# Sequence changes in a two-helix minibinder against a LuxR-type helix-turn-helix domain

## The starting design and its pose

The target is a LuxR-type helix-turn-helix domain-containing protein from Nitrospirota, a fold best known for binding DNA. The binder is a 71-residue minibinder: a loose, acidic leading loop, then two helices. Every structure here is a computed model, and each gain, loss or tie is likewise a calculation, not a measurement.

Target sequence: MAKAVGKPRVRKSLADLEPPPRAKRPETLTSREQEILELIWAGFKNKEIGQRLKISVKTVEAHRANMMKKMRVSNTAQLLKTAIQGSMLKIR

Starting binder sequence: SDDDDDDDDFSGFNNGNDDEFISKLLKKARKVIKDIRAAGAAAGLSPAAIREIIKKRITKVFDEFLEKNSS

Structure prediction before any mutation:
Amino acid sequence: MAKAVGKPRVRKSLADLEPPPRAKRPETLTSREQEILELIWAGFKNKEIGQRLKISVKTVEAHRANMMKKMRVSNTAQLLKTAIQGSMLKIR
Amino acid sequence: SDDDDDDDDFSGFNNGNDDEFISKLLKKARKVIKDIRAAGAAAGLSPAAIREIIKKRITKVFDEFLEKNSS
Repeated sequence: MAKAVGKPRVRKSLADLEPPPRAKRPETLTSREQEILELIWAGFKNKEIGQRLKISVKTVEAHRANMMKKMRVSNTAQLLKTAIQGSMLKIR
Repeated sequence: SDDDDDDDDFSGFNNGNDDEFISKLLKKARKVIKDIRAAGAAAGLSPAAIREIIKKRITKVFDEFLEKNSS
């Protein structure tokens, strides 16, 4: 039973104590959010988006709300503008 | 069919949703992209130059739209 655990000062918390600066990180979209963003850009309405992705309109709205929070925007036009500036939409 | 209008309250008027405004904005954006691509190709611009012009112009289109619709 020689468990040589002689160091109770395990420093596992040394790196964890530094809170990451989460503010102002470049936000990235999830794969679902990216799919919805592209459909919005193509001109599909929430009902059509839900039909294509096999999800409810309320789920589409929740994803749009999450995107808007991540991008610090409050409407779809702002969301699309920010996405274009950040190269999240492929404008060929 | 007055009844159908009231029964579908799930439609997106409830959050200041701008579906019809977005449709118009997107139609304008697509036209602008098409026009810039045509003019840039005729002027011999590189694809990268055309993309930069498109990004700047589309950003302006969206900014102007947002100014008109800010409350």

Both binder helices lie against the target. In helix 1, Ile22 and Leu25 meet the target's Ala77, Leu26 and Ile33 meet its Trp41, and the side chains of Arg30 and Arg37 hydrogen-bond to target backbone. In helix 2, Phe62 is the centrepiece, touching the target's Trp41, Ala77, Leu80, Lys81 and Ile84, while Asp63 forms a salt bridge with Lys81. Each step below tries its changes together on the running best, which at first is this design.

## Step 1: arginine 51 to phenylalanine, isoleucine 58 to lysine, aspartate 63 to arginine

All three sit on helix 2. Arg51 lies near the target's Arg92, an unfavourable pairing of like charges; Ile58 rests on Ile84; Asp63 pairs with Lys81. The variant scores far below the running best, which is kept. The model settles on no trustworthy placement, so there are no new contacts to read. A plausible contributor is charge: Arg63 would face Lys81, positive against positive.

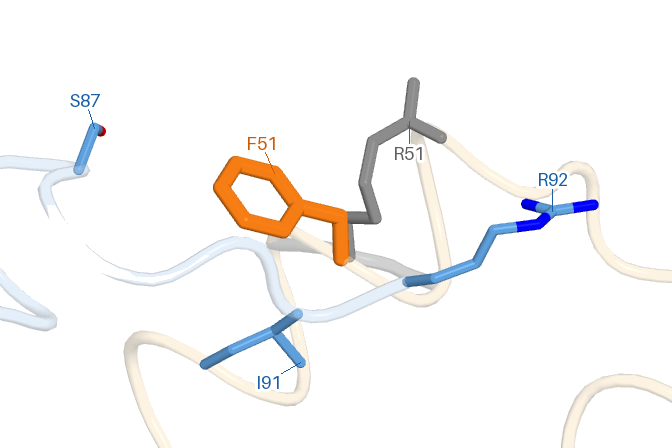
Phenylalanine 51 (orange) over arginine 51 (gray), near the target's Ser87, Ile91 and Arg92 (blue). Dashes in these pictures mark polar contacts in a single prediction; a bond that most other predictions lack is treated as absent in the text.

## Step 2: aspartate 19 to asparagine, leucine 26 to threonine, phenylalanine 62 to tryptophan

Asp19 lies against the target's Lys45, Leu26 against Trp41, and Phe62 in the centre of the interface. The trio ranks lower, and the running best stands. Trp62 keeps all of phenylalanine's contacts and adds a hydrogen bond to the backbone of Ala77, but Asn19 loses Lys45, and Ile54 and Asp63 lose packing nearby. The larger ring may disturb its neighbours, though the other two changes could matter as much.

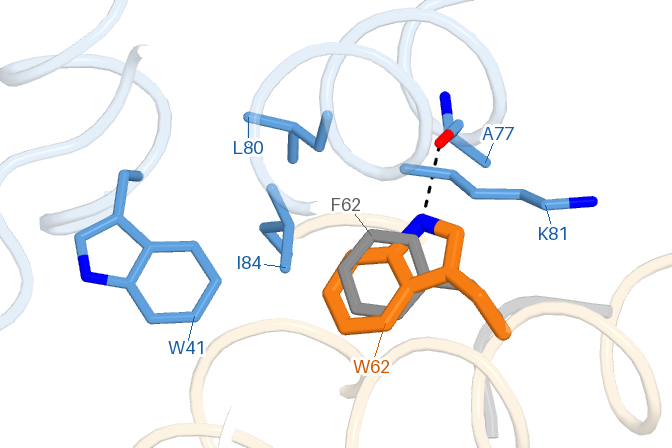
Phenylalanine 62 to tryptophan, with the target's Trp41, Ala77, Leu80, Lys81 and Ile84.

## Step 3: arginine 37 to aspartate, isoleucine 58 to phenylalanine, aspartate 63 to arginine

Arg37 reaches the backbone of the target's Arg92 from helix 1; Ile58 and Asp63 meet Ile84 and Lys81 as before. This version comes out far behind in the prediction and is dropped. Again no dependable pose emerges. Arg63 would once more meet a like charge at Lys81, a likely burden, but the step cannot separate it from the other two changes.

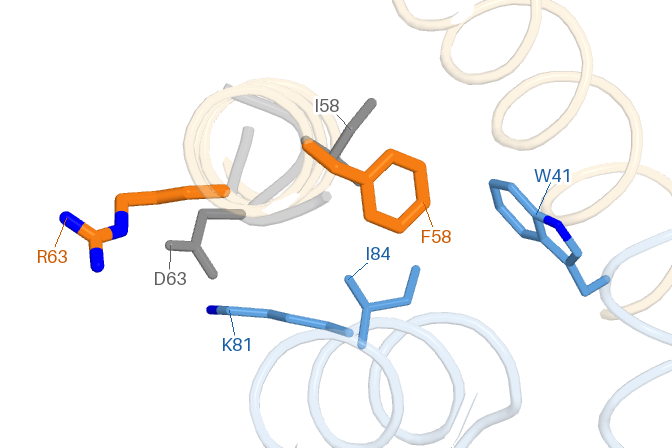
Isoleucine 58 to phenylalanine and aspartate 63 to arginine, with the target's Trp41, Lys81 and Ile84.

## Step 4: asparagine 17 to serine, isoleucine 22 to leucine, isoleucine 33 to valine

Asn17, in the loop, has no steady contact. Ile22 covers the target's Thr76 and Ala77, and Ile33 covers Trp41 and Ile91. The result is level with the running best, which remains unchanged. Leu22 and Val33 keep their predecessors' contacts, which fits a simple reading: one greasy side chain of similar size replaces another.

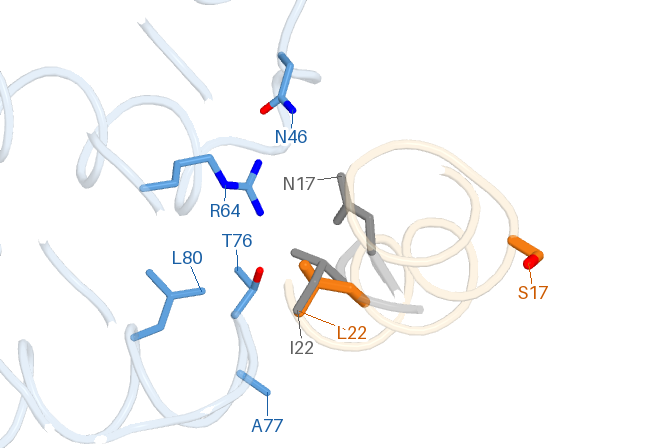
Isoleucine 22 to leucine and asparagine 17 to serine, with the target's Asn46, Arg64, Thr76, Ala77 and Leu80.

## Step 5: aspartate 19 to glutamate, threonine 59 to isoleucine, serine 70 to proline

Asp19 touches the target's Lys45; Thr59, on helix 2, touches Lys81 and Gln85; Ser70, in the tail, touches nothing steadily. The variant comes out ahead in the prediction, and all three changes are carried forward. The pose shifts. Glu19 stays on Lys45 and its side chain gains a hydrogen bond to the backbone of Asn46, while Ile59 now rests on Ile84 and Gln85. A longer acid and a greasier helix 2 may both help, but the step does not divide the credit.

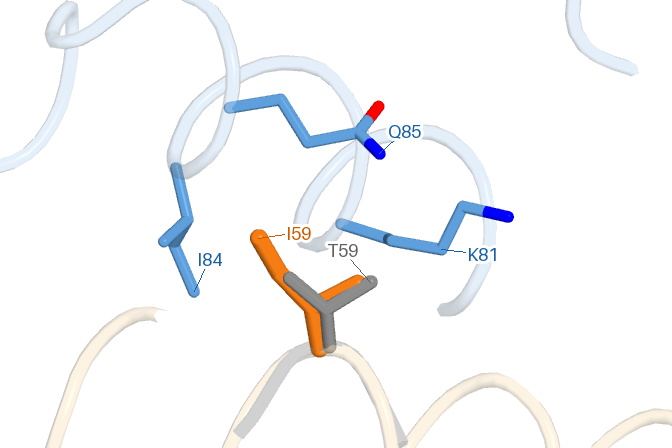
Threonine 59 to isoleucine, with the target's Lys81, Ile84 and Gln85.

## Step 6: aspartate 18 to asparagine, lysine 55 to leucine, phenylalanine 62 to glutamine

Asp18 hydrogen-bonds to the target's Thr76. Lys55 packs along Ile84 and Gln85 and hydrogen-bonds to Ser87. Phe62 covers Trp41, Ala77, Leu80 and Lys81. The trio scores far below the running best, which is retained. The model finds no reliable placement. Putting polar glutamine in the greasy centre is a reasonable suspect, though Lys55's polar contacts are also at stake.

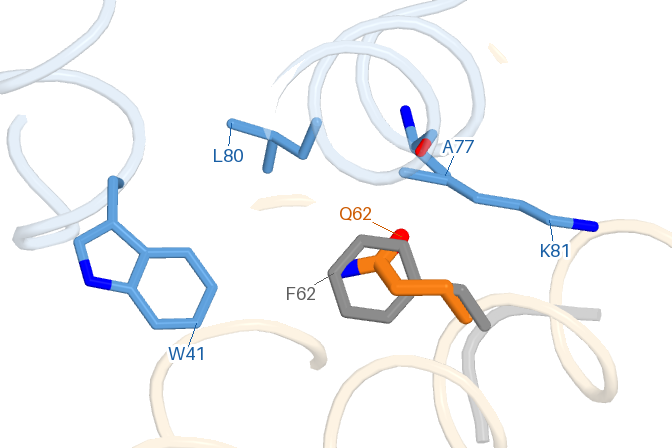
Phenylalanine 62 to glutamine, with the target's Trp41, Ala77, Leu80 and Lys81.

## Step 7: isoleucine 33 to methionine, phenylalanine 62 to valine, leucine 66 to phenylalanine

Ile33 now rests on the target's Ile91, Phe62 fills the centre, and Leu66, one turn further along helix 2, covers Ala77 and Gln78. The modelled interface deteriorates badly, and nothing is adopted. Val62 keeps only Ala77 and Lys81, Phe66 merely grazes Asn75 and Gln78, and Met33 swaps Ile91 for Trp41. Valine is probably too small to fill phenylalanine's space.

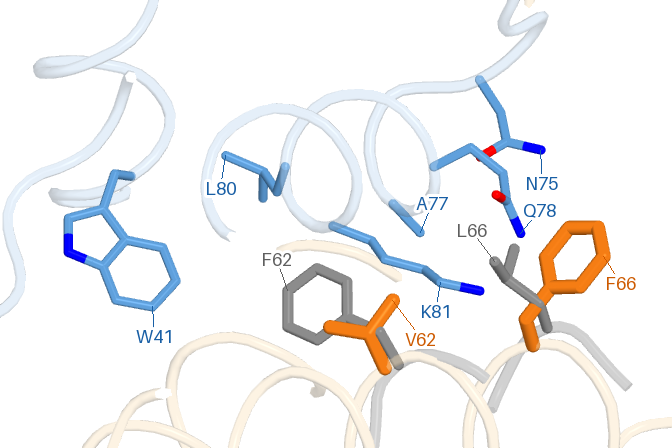
Phenylalanine 62 to valine and leucine 66 to phenylalanine, with the target's Trp41, Asn75, Ala77, Gln78, Leu80 and Lys81.

## Step 8: arginine 30 to phenylalanine, leucine 66 to asparagine, serine 71 to arginine

Arg30's side chain hydrogen-bonds to the backbone of the target's Trp41 and Ala42. Leu66 packs on Ala77 and Gln78, and Ser71, the last residue, only brushes Asn75. The variant ranks lower, leaving the running best in place. Phe30 touches Trp41 but has no hydrogen bonds to offer from its side chain, Asn66 makes only light contact, and Arg71 adds little. Lost polar and greasy contacts together plausibly explain the drop.

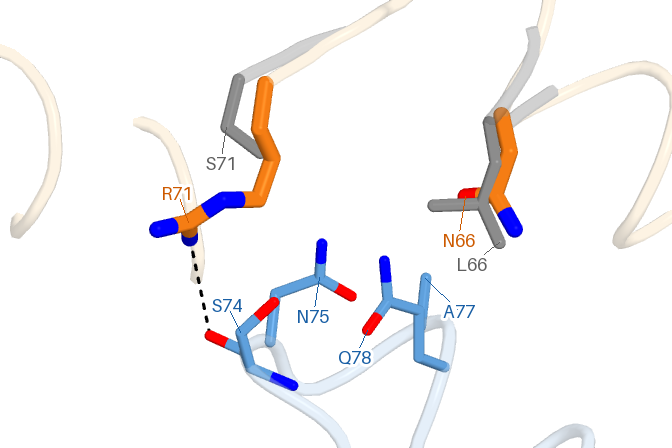
Leucine 66 to asparagine and serine 71 to arginine, with the target's Ser74, Asn75, Ala77 and Gln78.

## Step 9: aspartate 18 to leucine, leucine 25 to isoleucine, aspartate 63 to asparagine

Asp18 bonds to the target's Thr76, Leu25 packs on Ala77, and Asp63 holds its salt bridge with Lys81. The prediction places this trio behind, and it is set aside. Leu18 moves onto Asn75, Ile25 touches Ala77 only lightly, and Asn63 still hydrogen-bonds to Lys81. Asparagine lacks the negative charge that suits a lysine, which may account for part of the loss.

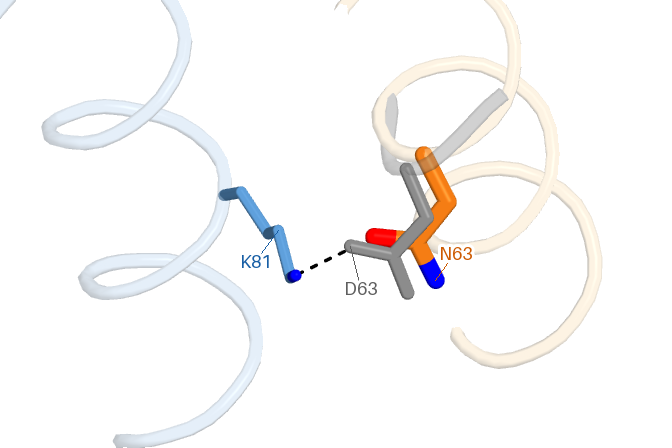
Aspartate 63 to asparagine, with the target's Lys81.

## Step 10: asparagine 17 to aspartate, aspartate 18 to serine, isoleucine 58 to leucine

Asn17 has no steady partner, Asp18 bonds to the target's Thr76, and Ile58 lightly touches Trp41, Ile84 and Ile91. The modelled interface improves, and all three changes join the running best. Leu58 now packs firmly on Trp41 and Ile84, and Asp17 grazes Asn75 and Thr76, while Ser18 loses the bond to Thr76. Leucine's better greasy contact is the likeliest gain, but it is not tested alone.

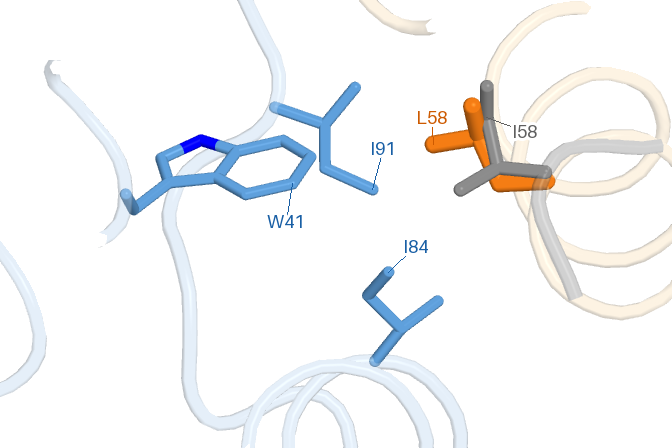
Isoleucine 58 to leucine, with the target's Trp41, Ile84 and Ile91.

## Step 11: glycine 12 to threonine, alanine 29 to leucine, arginine 51 to glutamine

Gly12 and Arg51 have no steady contact, and Ala29 only brushes the target's Trp41. The variant scores below the running best, which is kept. Leu29 does pack on Trp41, and Gln51's side chain hydrogen-bonds to the backbone of Ile91. Yet Leu58 loses Ile84, Phe62 loses Trp41, and Asp63 no longer packs on Lys81. The bulkier Leu29 may crowd the centre.

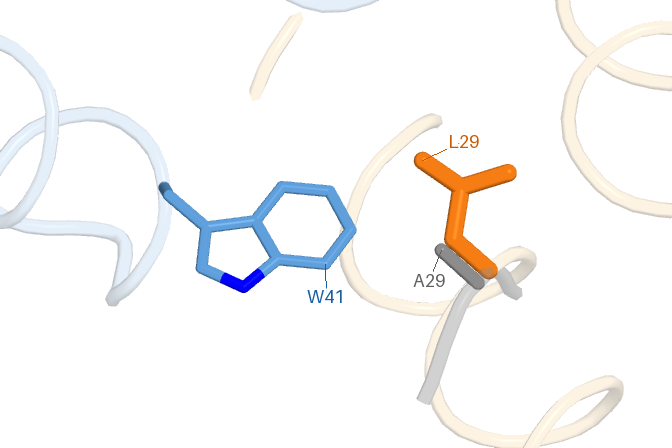
Alanine 29 to leucine, with the target's Trp41.

## Step 12: serine 1 to phenylalanine, asparagine 15 to glutamate, phenylalanine 62 to tyrosine

Ser1 and Asn15 lie in the loop, away from the target; Phe62 again touches Trp41, Ala77, Leu80, Lys81 and Ile84. This combination ranks far lower and is not kept. Tyr62 holds every contact except Trp41, and Phe65 loses Ala77. The hydroxyl adds polarity to a greasy spot, a possible cause, but the small change in contacts does not explain so large a fall.

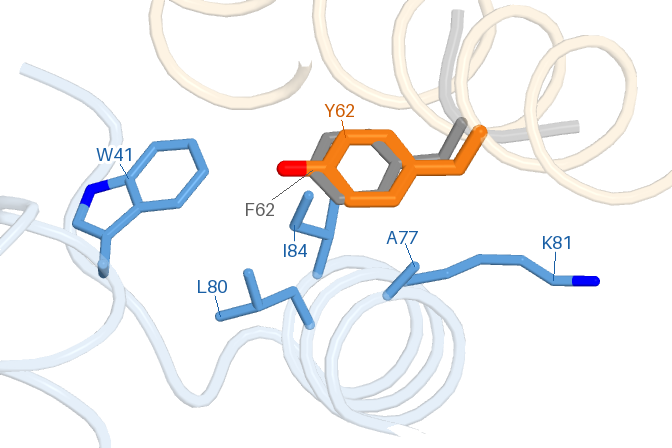
Phenylalanine 62 to tyrosine, with the target's Trp41, Ala77, Leu80, Lys81 and Ile84.

## Step 13: aspartate 17 to proline, glutamate 19 to aspartate, leucine 25 to tyrosine

Asp17 grazes the target's Asn75 and Thr76, Glu19 holds Lys45 and the backbone of Asn46, and Leu25 lightly touches Ala77. The trio falls far behind in the prediction, so the running best is unchanged. The pose shifts: Pro17 packs on Asn75, but Asp19 and Tyr25 have no steady contact. Aspartate's shorter side chain may no longer reach, though the shift blurs the cause.

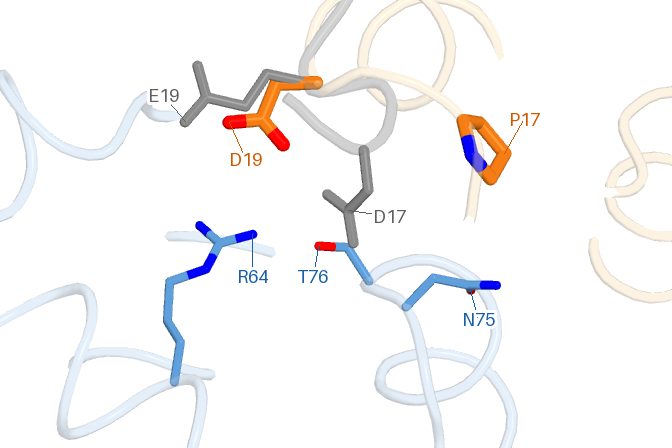
Aspartate 17 to proline and glutamate 19 to aspartate, with the target's Arg64, Asn75 and Thr76.

## Step 14: phenylalanine 13 to valine, leucine 26 to glutamate, leucine 66 to tyrosine

Phe13 sits in the loop without a target contact; Leu26 packs on the target's Trp41, and Leu66 on Ala77 and Gln78. The variant scores far below, and none of it is retained. No pose can be trusted. A charged glutamate set against Trp41 is a likely problem, with Tyr66 another candidate.

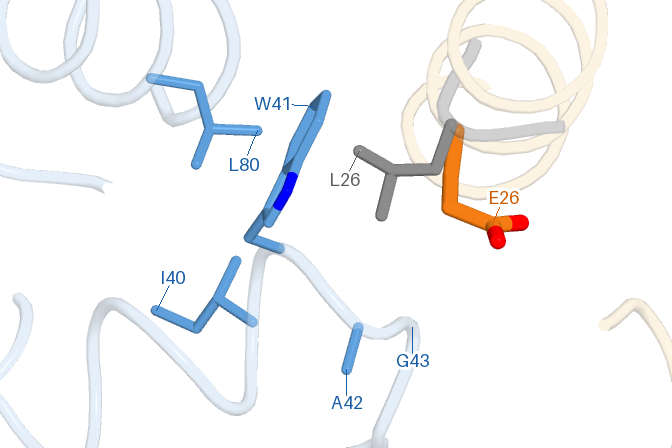
Leucine 26 to glutamate, with the target's Ile40, Trp41, Ala42, Gly43 and Leu80.

## Step 15: isoleucine 22 to glutamate, arginine 37 to aspartate, leucine 66 to phenylalanine

Ile22 covers the target's Thr76 and Ala77, Arg37 bonds to the backbone of Ile91 and Arg92, and Leu66 packs on Ala77 and Gln78. The modelled interface deteriorates severely, and the running best stays. In a shifted pose, Glu22 pairs with Arg64 and Asp37 with Arg92, while Phe66 packs on Asn75 and Gln78. The new salt bridges evidently do not compensate; lost greasy contact with Ala77 may be part of the cost.

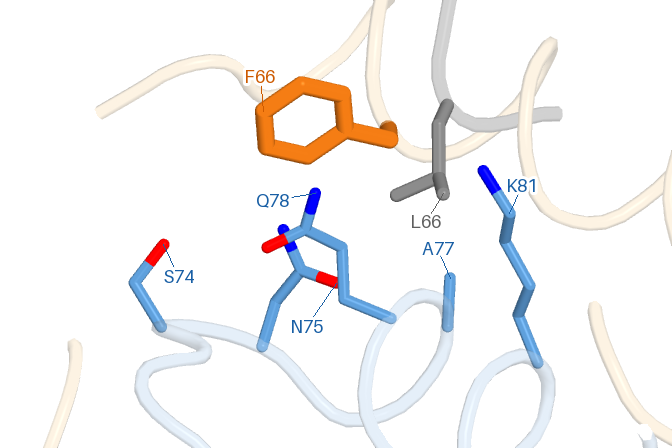
Leucine 66 to phenylalanine, with the target's Ser74, Asn75, Ala77, Gln78 and Lys81.

## Step 16: phenylalanine 13 to glutamine, arginine 30 to asparagine, phenylalanine 62 to arginine

Phe13 touches nothing on the target, Arg30 bonds to the backbone of Ala42, and Phe62 fills the centre. The result is far behind the running best, which is left as it was. No dependable placement appears. Arg62 would bring positive charge into a greasy site beside Lys81, a probable handicap.

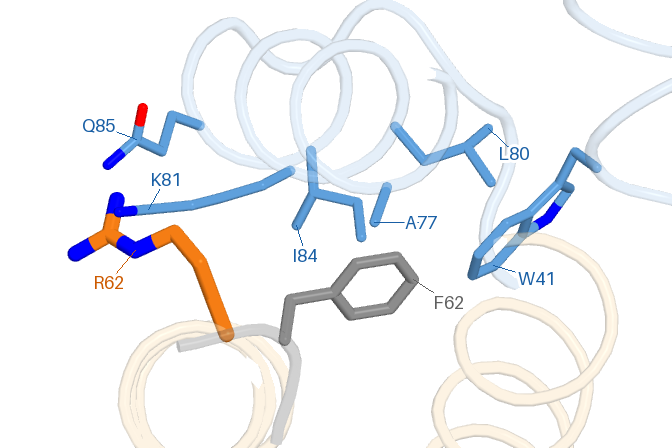
Phenylalanine 62 to arginine, with the target's Trp41, Ala77, Leu80, Lys81, Ile84 and Gln85.

## Step 17: aspartate 2 to serine, aspartate 6 to leucine, lysine 34 to arginine

Asp2 and Asp6 belong to the leading loop and Lys34 to helix 1; none has a steady target contact. The prediction calls it a draw, and the changes are not carried forward. The new residues also touch nothing, which fits the lack of effect.

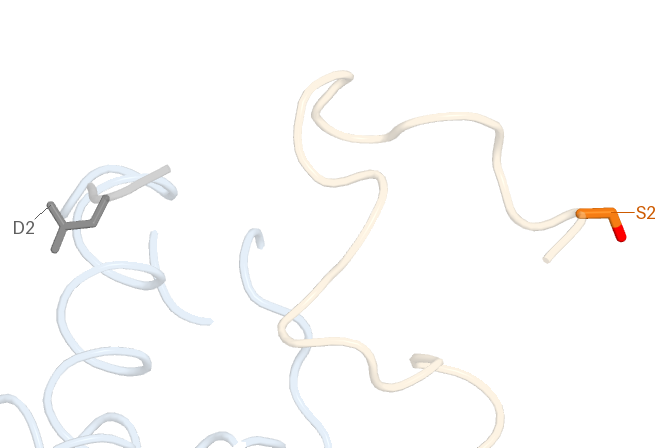
Aspartate 2 to serine, with no target residue close enough to be drawn.

## Step 18: glutamate 19 to arginine, phenylalanine 62 to alanine, aspartate 63 to serine

Glu19 holds the target's Lys45 and the backbone of Asn46, Phe62 fills the centre, and Asp63 pairs with Lys81. The variant ranks far lower and is rejected. The pose shifts: Arg19 faces Lys45 with like charge, Ala62 reaches only Lys81, and Ser63 keeps a hydrogen bond but no salt bridge. Lost bulk and lost charge pairing both plausibly contribute.

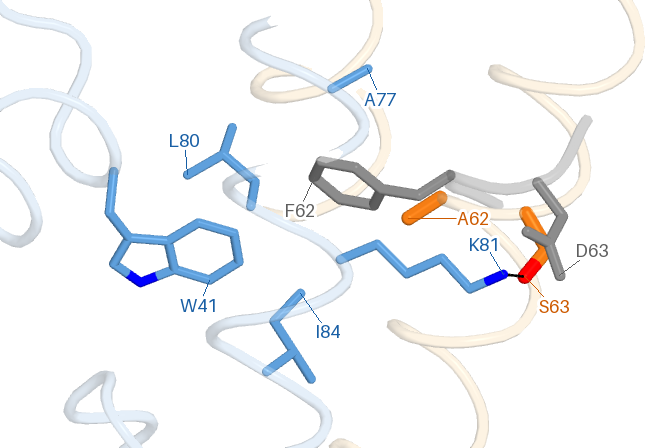
Phenylalanine 62 to alanine and aspartate 63 to serine, with the target's Trp41, Ala77, Leu80, Lys81 and Ile84.

## The overall best design

The best design is the one reached at step 10. It carries Asp17, Ser18, Glu19, Leu58, Ile59 and Pro70, and ranks far above the start in the prediction.

Final binder sequence: SDDDDDDDDFSGFNNGDSEEFISKLLKKARKVIKDIRAAGAAAGLSPAAIREIIKKRLIKVFDEFLEKNPS

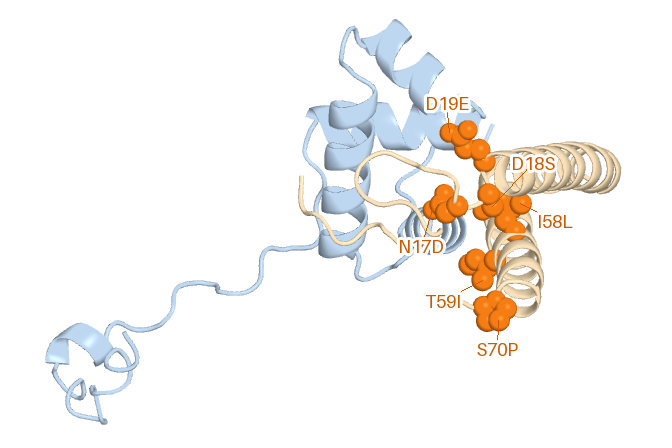
The whole complex, target pale blue and binder pale orange, with side chains that differ from the start as orange spheres.

## What this target wants from a binder

The predictions favor a greasy core around the target's Trp41, Ala77, Leu80 and Ile84, with phenylalanine at binder position 62. Tryptophan, tyrosine, valine, alanine, glutamine and arginine all fall behind there, though always alongside other changes. Leucine looks best at 58 and 66, and at 26 neither threonine nor glutamate finds favor. Positions 22 and 33 tolerate a swap between similar greasy residues, but glutamate at 22 appears in a much weaker variant.

Around this core, charge should complement the target. An acid suits position 63, facing Lys81, and glutamate suits 19, near Lys45; arginine at either place accompanies large losses. Arginines at 30 and 37 are worth keeping for their hydrogen bonds to target backbone, as every variant replacing them ranks lower. The bond from Asp18 to Thr76 seems dispensable, since the best design lacks it.

What to avoid, then, is polarity or lost bulk at the centre, positive charge facing the target's lysines, and new contacts bought at the core's expense. Because changes came in threes, these lessons describe patterns across combinations, not the proven effect of any single residue.